# Shaping a nanobody against a Leptospira antitoxin

The target is the antitoxin component of a Leptospira toxin-antitoxin system, or possibly one domain of it: MSEEIYERFEFIQESIVIIQTRFEKIKFPDDLINSNDGITILDSIAMRIQAIGDNIKSVVKLDDKFLNKYPDTDWEKIMKMRDVISHHYEGLDHEIIFNICKNKIPELKQSVEFILKLRNGV

The starting binder is a nanobody: EVQLQASGGGLVQAGGSLRLSCAASRSDVIIYNMGWYRQAPGKQRELVASIGFKGGTSYPDSVKGRFAISRDNAENTVYLQMNSLKPEDTAVYYCNTITPDAEEFWGQGTQVTVSS

In silico complex, binder last:
Amino acid sequence: MSEEIYERFEFIQESIVIIQTRFEKIKFPDDLINSNDGITILDSIAMRIQAIGDNIKSVVKLDDKFLNKYPDTDWEKIMKMRDVISHHYEGLDHEIIFNICKNKIPELKQSVEFILKLRNGV
Amino acid sequence: EVQLQASGGGLVQAGGSLRLSCAASRSDVIIYNMGWYRQAPGKQRELVASIGFKGGTSYPDSVKGRFAISRDNAENTVYLQMNSLKPEDTAVYYCNTITPDAEEFWGQGTQVTVSS
């Protein structure tokens, strides 16, 4: 198994930790746009979501069959999360970002932790 | 500790079907992720089907639509239904499981031979 693939998952795990830490302060979608602190959090989270998607694309480029071992995760949907963010900067949709943080990031966290356990179990 | 028994292989003509079974020796095994792999002579082992704890399945394009993985938790068994078989599917087929503790176990192989 490529060591580089596991390094990509380590970067994803770091991004997840940062997202969840920043999201702890956010209770409603409009919290991301109603203050300077909220906007800073939105920008930080958006950059980390983009980094997650980029790293998953890199895993696919390194081994296009690796993710097939983990079928409970919709990896194409996760890569598409970056597309929500990578368009013009005026197009950040704080409600979509809120939903990603609340509903998708916890699921991804579980998958990434499992994958990284396999590296240590081998 | 965990032993997997793969069976159901054999000789079949192109266009035919086979159903492989993979049974675990312990009733408490799991079952977190299970997969079927194949290895033809001179080639690397490749994943041909996987099924996750939540029931998700995945297949490479070379077998998608022809192979179907399923599991029977009561029998602690995973099945691979292989339809529309081609000579290129000839290989030794192996099952494996990955436990929640990230331990990987492999079964003995079963030979599948598809004649033209």
């Amino acid at each position: 198994m490529s060591e580089e693939i596991y390094e990509r998952f380590e970067f994803i795990q770091e991004s997840i930790v940062i997202i969840q830490t920043r999201f702890e302060k956010i209770k409603f979608p409009d919290d991301l746009i109603n203050s300077n602190d909220g906007i800073t959090i939105l920008d930080s989270i958006a950059m980390r979501i983009q980094a997650i998607g980029d790293n998953i694309k890199s895993v696919v480029k390194l081994d296009d069959k690796f993710l097939n071992k983990y079928p409970d995760t919709d990896w194409e949907k996760i890569m598409k999360m970056r597309d929500v963010i990578s368009h013009h900067y005026e197009g950040l949709d704080h409600e979509i970002i809120f939903n990603i943080c609340k509903n998708k990031i916890p699921e991804l966290k579980q998958s990434v932790e499992f994958i990284l356990k396999l590296r240590n179990g081998v | 500790e965990v032993q997997l028994q793969a069976s159901g292989g054999g000789l079949v003509q192109a266009g035919g079907s086979l159903r492989l079974s993979c049974a675990a020796s312990r009733s408490d095994v799991i079952i977190y992720n299970m997969g079927w792999y194949r290895q033809a002579p001179g080639k690397q082992r490749e994943l041909v089907a996987s099924i996750g704890f939540k029931g998700g399945t995945s297949y490479p394009d070379s077998v998608k639509g022809r192979f179907a993985i399923s599991r029977d938790n009561a029998e602690n068994t995973v099945y691979l239904q292989m339809n529309s078989l081609k000579p290129e599917d000839t290989a030794v087929y192996y099952c494996n499981t990955i436990t929640p503790d990230a331990e990987e176990f492999w079964g003995q192989g079963t030979q599948v031979t598809v004649s033209s």

Residues are numbered sequentially along each chain, without an antibody numbering scheme. All structures and binding outcomes here are computed predictions, and none comes from an experiment.

The site joins a helix carrying target Asn68 and Lys69, the following loop of Tyr70, Pro71 and Asp72, and a helical stretch near the C-terminus carrying Phe114, Lys117 and Leu118. Of the nanobody's three binding loops, CDR2 lies along target Asn68, Pro71 and Asp72, CDR1 reaches Lys69 and Phe114, and CDR3 covers the C-terminal stretch. Each design makes one substitution in the template, meaning the best design so far, and is compared with it.

## CDR1 and CDR2

Gly55→Arg, in CDR2, is predicted to impair binding. The glycine backbone hydrogen-bonds to target Asp72, whereas the arginine design cannot be placed reliably on the target. A positive charge near an aspartate looks attractive, but glycine allows backbone angles that other residues resist, and that freedom may matter more here.

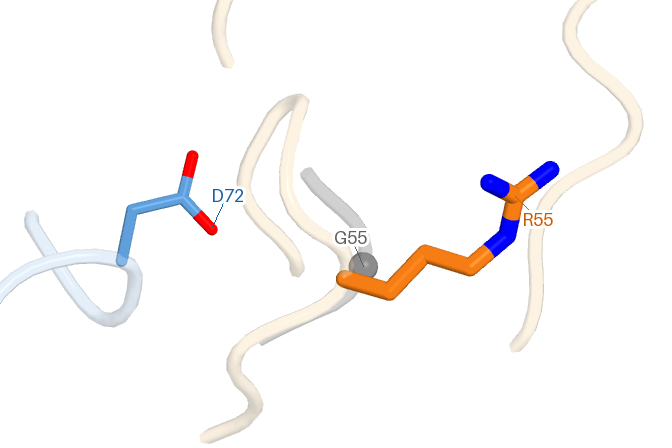
Gly55→Arg near target Asp72, with the old side chain gray, the new one orange and target residues blue, as in all the close-ups. Only one of the repeated predictions is pictured each time, with dashes for its possible hydrogen bonds; the text counts only contacts that most of the models share.

Tyr32→Val, in CDR1, is predicted to improve binding, and this design becomes the template. Both side chains rest against target Phe114, so a small hydrophobic group can stand in for the ring. Elsewhere, binder Glu104 gains a salt bridge to target Lys69, while binder Gly55 loses its bond to Asp72. The benefit may therefore come indirectly, from how the interface settles.

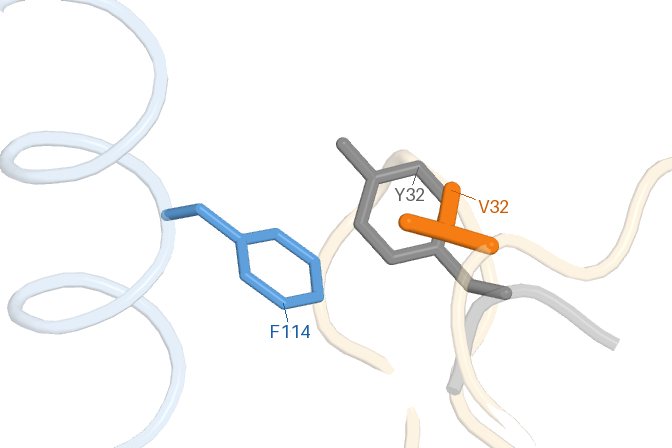
Tyr32→Val beside target Phe114.

With Gly56→Ser, in CDR2, predicted binding is about the same, and the template keeps glycine. The backbone hydrogen bond to target Asp72 disappears, serine finds no lasting partner, and the nanobody sits differently on the target. A similar outcome can thus conceal a different arrangement.

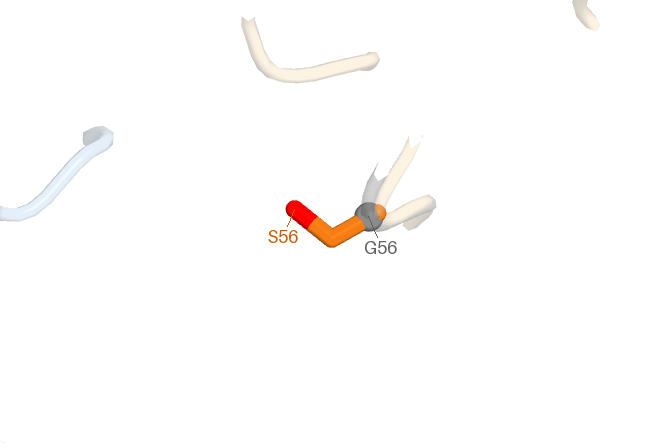
Gly56→Ser, with the old binder laid onto the new pose.

Ser50→Arg, at the start of CDR2, is predicted to impair binding severely. Serine hydrogen-bonds to the backbone of target Asn68 and fits against Pro71. With arginine, no dependable complex emerges. A residue as short as serine must lie close to the target to reach its backbone, which probably leaves little room for a long replacement.

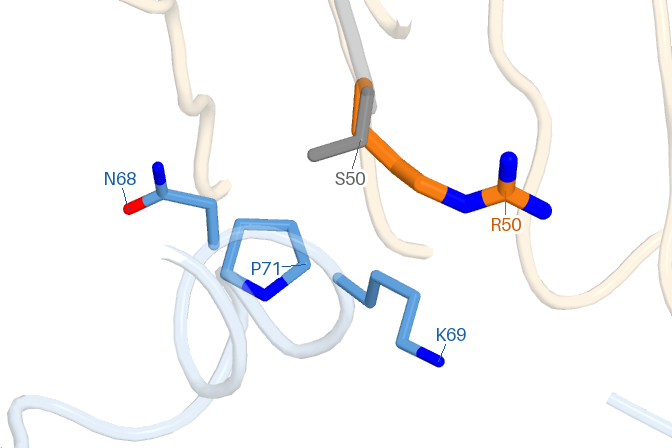
Ser50→Arg with target Asn68, Lys69 and Pro71.

In CDR1, Asn33→Arg is predicted to impair binding greatly. Asparagine makes a hydrogen bond to the backbone of target Lys69, while the variant's position on the target is uncertain. Excess length or a positive charge near that lysine could be responsible.

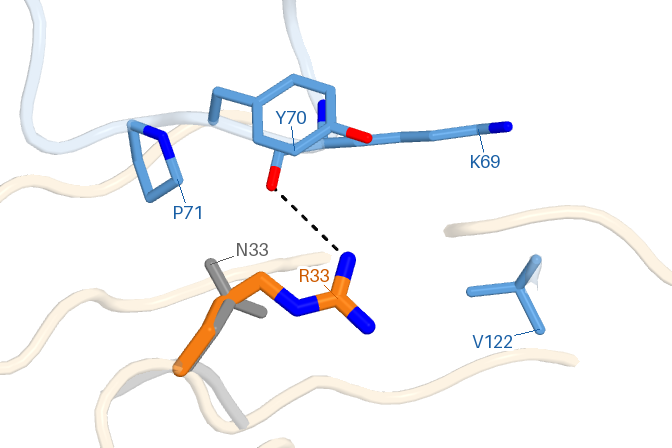
Asn33→Arg with target Lys69, Tyr70, Pro71 and Val122.

## The tip of CDR2

Phe53→Trp is predicted to impair binding. Binder Phe53 hydrogen-bonds to target Asp72 through its backbone, and the tryptophan design has no well-defined placement. Tryptophan has the same backbone atoms to offer, so the ring may matter through its influence on the shape of the loop.

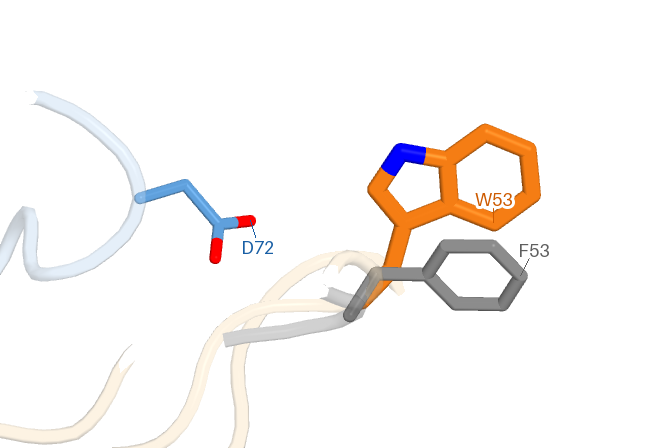
Phe53→Trp near target Asp72.

Next door, Lys54→Phe is predicted to impair binding sharply. The lysine both lies against target Asp72 and bonds to it through the backbone; the phenylalanine design yields no trustworthy arrangement. A flexible, positive side chain plausibly suits this acidic neighbor better than a rigid, nonpolar ring, although no salt bridge is modelled here.

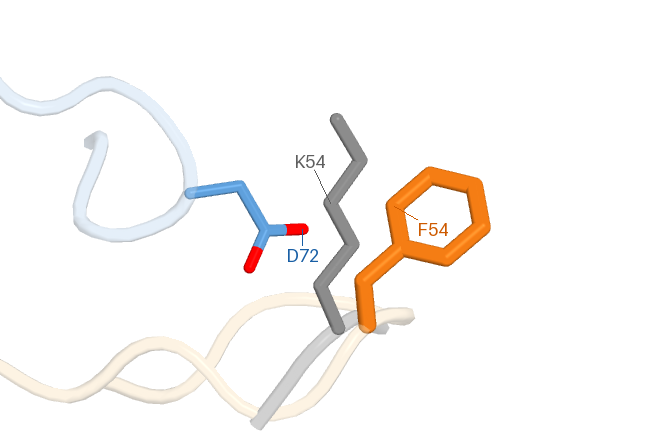
Lys54→Phe near target Asp72.

Phe53→Tyr is predicted to impair binding by a wide margin. Adding just a hydroxyl turns a complex with a backbone bond to target Asp72 into one that cannot be modelled with confidence. The contacts do not explain so large an effect, but neither alternative aromatic residue substitutes for phenylalanine.

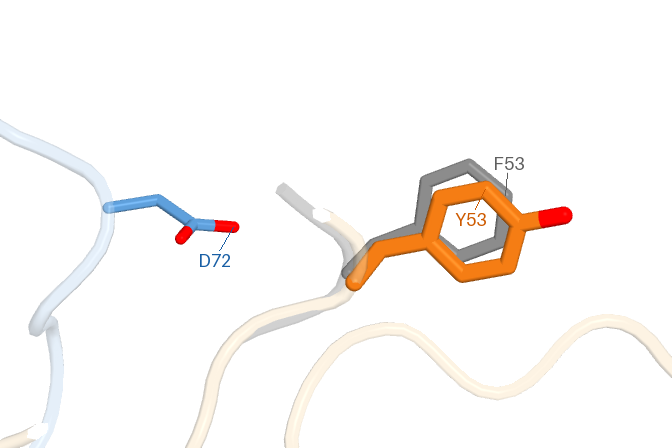
Phe53→Tyr near target Asp72, with the variant laid onto the earlier design's pose.

For Lys54→Asn, the prediction is strongly impaired binding. The lysine's contacts with target Asp72 again give way to an unresolved placement. Since a small polar residue fares as poorly as a large nonpolar one, polarity alone seems insufficient. Lysine's reach or charge may be what both lack.

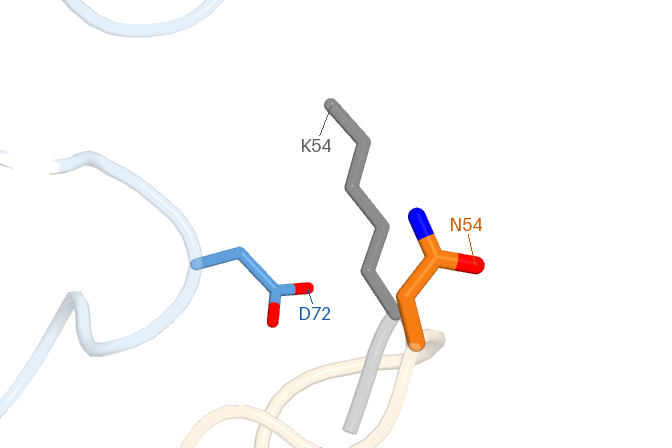
Lys54→Asn near target Asp72, with the variant superimposed on the earlier design's pose.

## The base of CDR3

Glu104→Trp is predicted to impair binding severely. In the template, the glutamate forms a salt bridge with target Lys69. Tryptophan cannot supply that charge pairing, and the design settles into no convincing complex. Lost charge and added bulk are both possible causes, and this substitution cannot separate them.

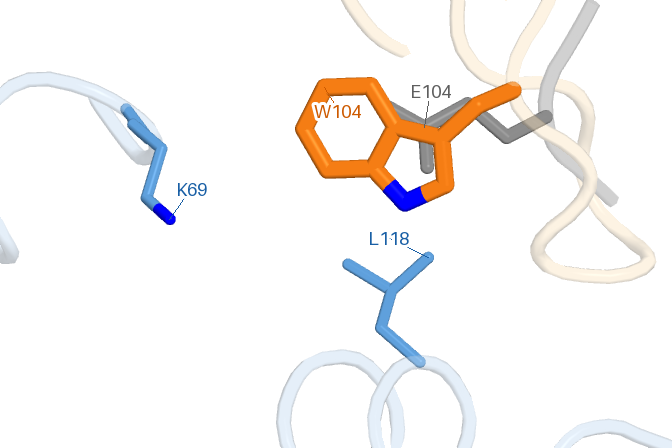
Glu104→Trp with target Lys69 and Leu118.

Glu103→Ile is predicted to improve binding and joins Val32 in the template. Unlike its neighbor, this glutamate has no consistent target contact, and isoleucine only grazes target Val122. Binder Leu47, in the framework, also regains a contact with target Lys69 seen in the starting design. These small changes explain little; shedding an unpaired charge or steadying CDR3 may contribute.

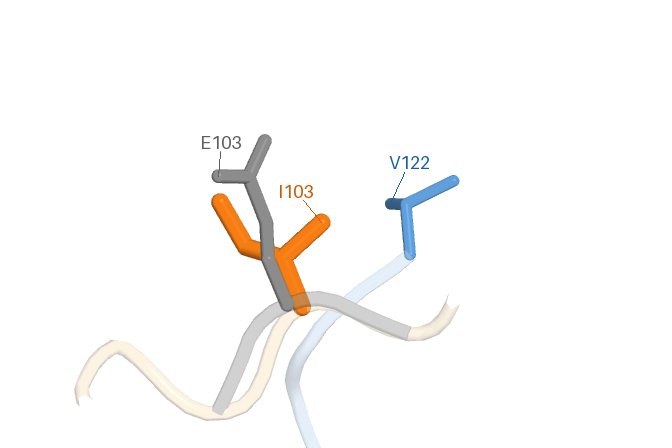
Glu103→Ile near target Val122.

## Around target Asn68 and Pro71

Asn33→Ile, in CDR1, is predicted to improve binding and is carried forward with Val32 and Ile103. The hydrogen bond to the backbone of target Lys69 is exchanged for packing against Tyr70, Pro71 and Phe114. Their rings offer a largely nonpolar surface, which probably suits isoleucine better than either asparagine or arginine.

The changes extend into the framework, where binder Glu46 gains a salt bridge to the helical target residue Lys65 and binder Pro60 leans against the same lysine. Binder Ser58 recovers its contact with target Pro71, while binder Val32 lets go of Phe114.

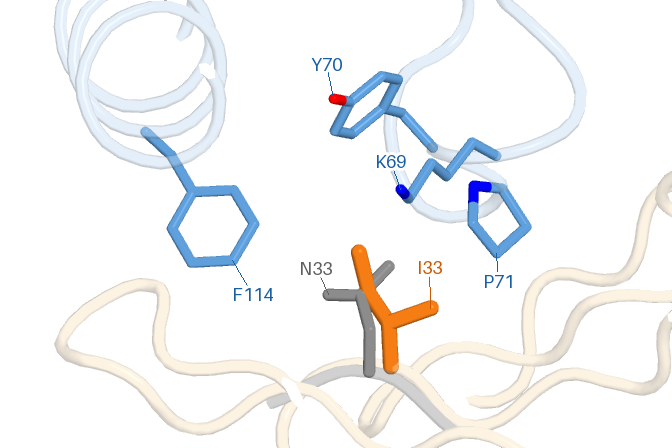
Asn33→Ile with target Lys69, Tyr70, Pro71 and Phe114.

On this updated template, Ser50→Arg is again predicted to impair binding greatly. Serine still bonds to the backbone of target Asn68 and touches Pro71, and arginine still leaves the complex undefined. The intervening substitutions do not appear to make room for it.

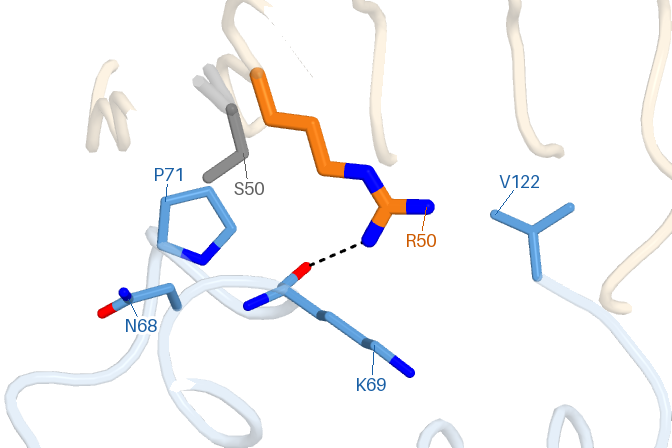
Ser50→Arg with target Asn68, Lys69, Pro71 and Val122.

Ser50→Ile is predicted to impair binding severely as well. This time the complex can be inspected: isoleucine presses against target Lys69 and Pro71 but has no hydroxyl for the Asn68 backbone. Although binder Val32 returns to target Phe114, binder Ile33 loses Pro71, binder Leu47 loses Asn68, and the salt bridge from binder Glu46 to Lys65 breaks. Together with arginine, this suggests that position 50 needs a small hydrogen-bonding residue that lets its neighbors approach the target.

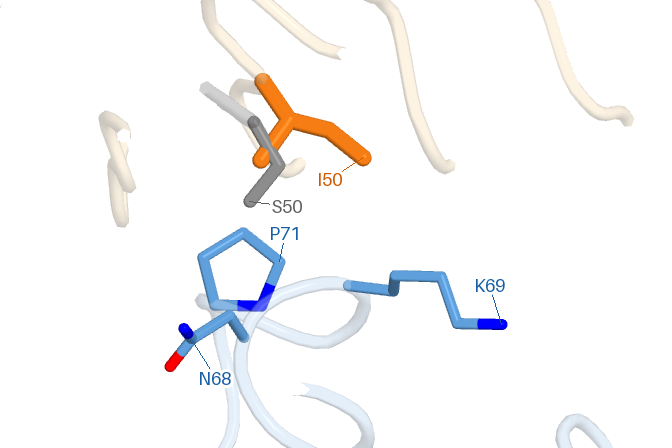
Ser50→Ile with target Asn68, Lys69 and Pro71.

Tyr59→Phe, at the end of CDR2, leaves predicted binding essentially unchanged and is not adopted. Either ring merely brushes target Asn68, so the tyrosine hydroxyl appears to contribute little to the interface.

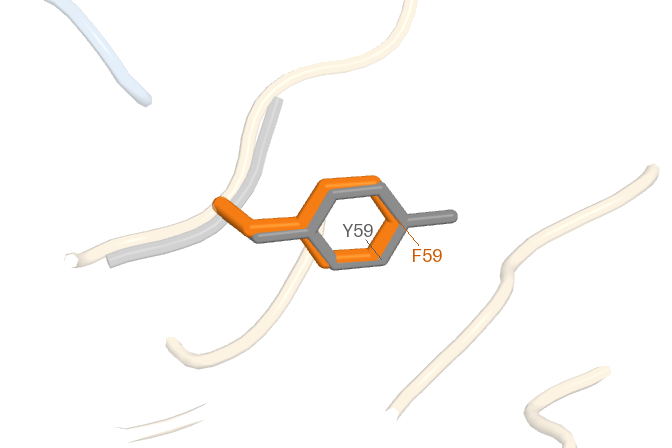
Tyr59→Phe in the binder.

Ser58→Asn, also in CDR2, is predicted to make little difference, and serine stays. Both residues lie against target Asn68 and Pro71, and both hydrogen-bond to Asn68, with asparagine bonding to its backbone. Binder Glu46 and Pro60 lose their contacts with target Lys65 at no evident net cost, which suggests that those contacts are secondary.

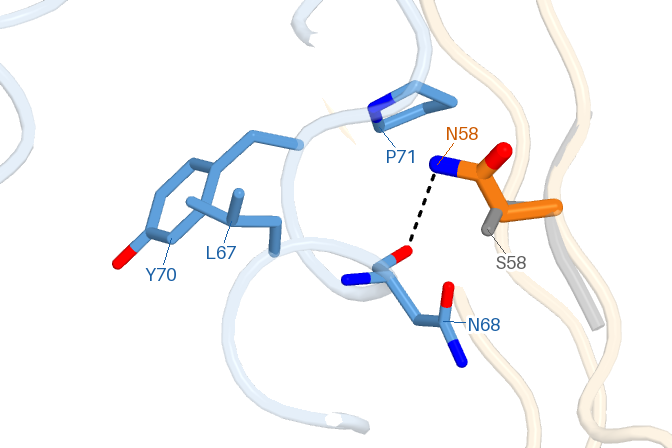
Ser58→Asn with target Leu67, Asn68, Tyr70 and Pro71.

## CDR3 and CDR1 beside the C-terminal helix

Glu104→Tyr, in CDR3, is predicted to impair binding. The template's glutamate now both pairs with target Lys69 and rests on Leu118. Tyrosine preserves the Leu118 contact but gives up the salt bridge, and binder Ala102 loses contact with target Phe114. As tryptophan also does poorly here, the likely lesson is that aromatic packing cannot replace the negative charge.

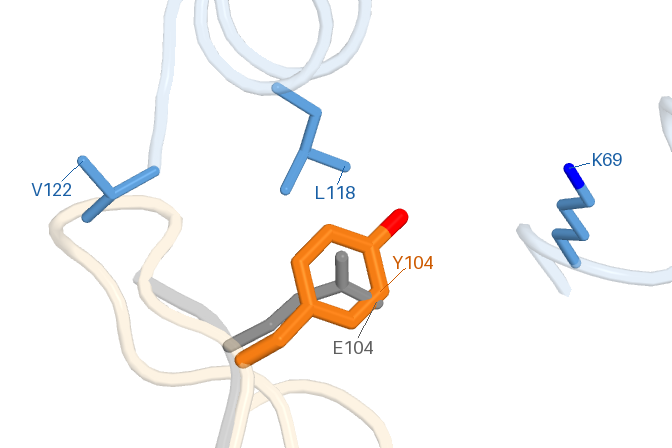
Glu104→Tyr with target Lys69, Leu118 and Val122.

With Ile33→Val, in CDR1, predicted binding holds roughly level, so the template retains isoleucine. The shorter valine keeps target Pro71 but no longer reaches Tyr70 or Phe114, while binder Ile98 picks up a contact with target Lys69. A branched hydrophobic residue against Pro71 may be the main requirement, or the new contact may offset the losses.

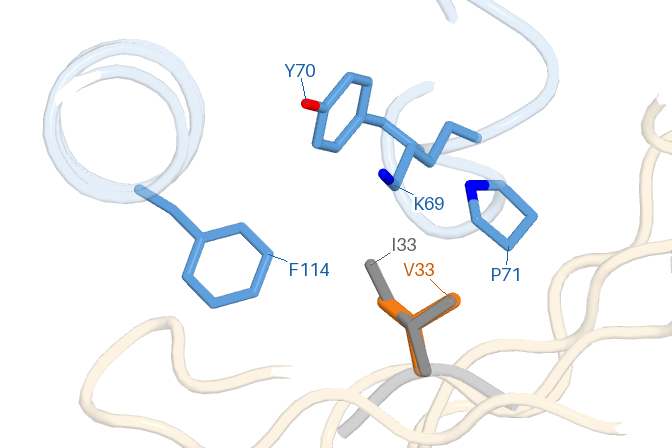
Ile33→Val with target Lys69, Tyr70, Pro71 and Phe114.

Asp101→Arg, in CDR3, is predicted to have no appreciable effect on binding and is not kept. Aspartate hydrogen-bonds through its backbone to target Lys117, which arginine only skims. Tolerance of a full charge reversal suggests that this position, unlike binder Glu104, does not depend on attraction to its nearby lysine.

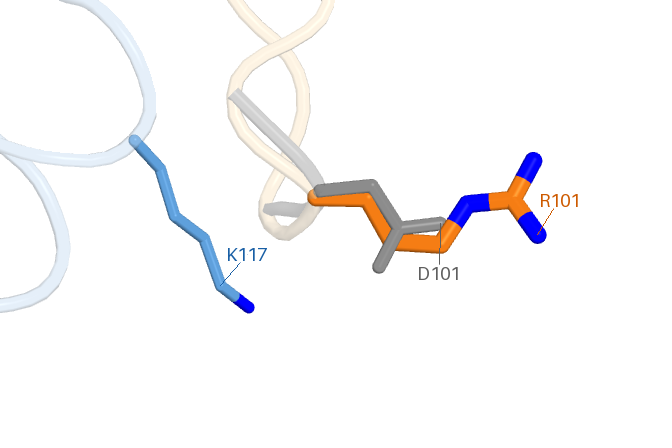
Asp101→Arg near target Lys117.

## The whole interface

The best design overall carries Tyr32→Val, Asn33→Ile and Glu103→Ile. It is predicted to bind far better than the starting nanobody, although its modelled interface is only moderately certain.

Its sequence is: EVQLQASGGGLVQAGGSLRLSCAASRSDVIIVIMGWYRQAPGKQRELVASIGFKGGTSYPDSVKGRFAISRDNAENTVYLQMNSLKPEDTAVYYCNTITPDAIEFWGQGTQVTVSS

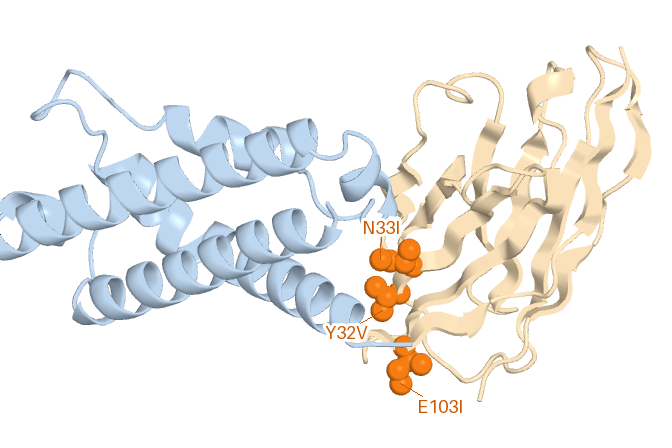
The final complex, with the target pale blue, the binder pale orange and the side chains that differ from the start as orange spheres.

## What this target wants from a binder

Around target Asn68 and Pro71, the predictions favor compact side chains. Binder position 33 does best with a branched hydrophobic residue, either isoleucine or valine. Position 50 favors serine, which bonds to the target backbone, and position 58 accepts serine or asparagine. Framework Leu47 adds packing against target Asn68 and Lys69, though no substitution tests it.

At target Asp72, the predictions favor the original CDR2 tip, where binder Phe53, Lys54 and Gly56 offer backbone hydrogen bonds and Gly55 may help the loop turn. Side-chain identity can matter here even when the contact runs through the backbone.

In CDR3, they favor glutamate at 104 opposite target Lys69, and isoleucine over glutamate at 103. Binder Ile98 and Ala102, neither of which is varied, cover target Phe114 and Leu118. Nearby in CDR1, valine is preferred to tyrosine at 32. Binder positions 59 and 101 tolerate the replacements tried without benefiting from them.

The predictions argue against bulk at binder position 50, arginine at 33 or 55, replacing Phe53 or Lys54, and trading the charge at 104 for an aromatic ring.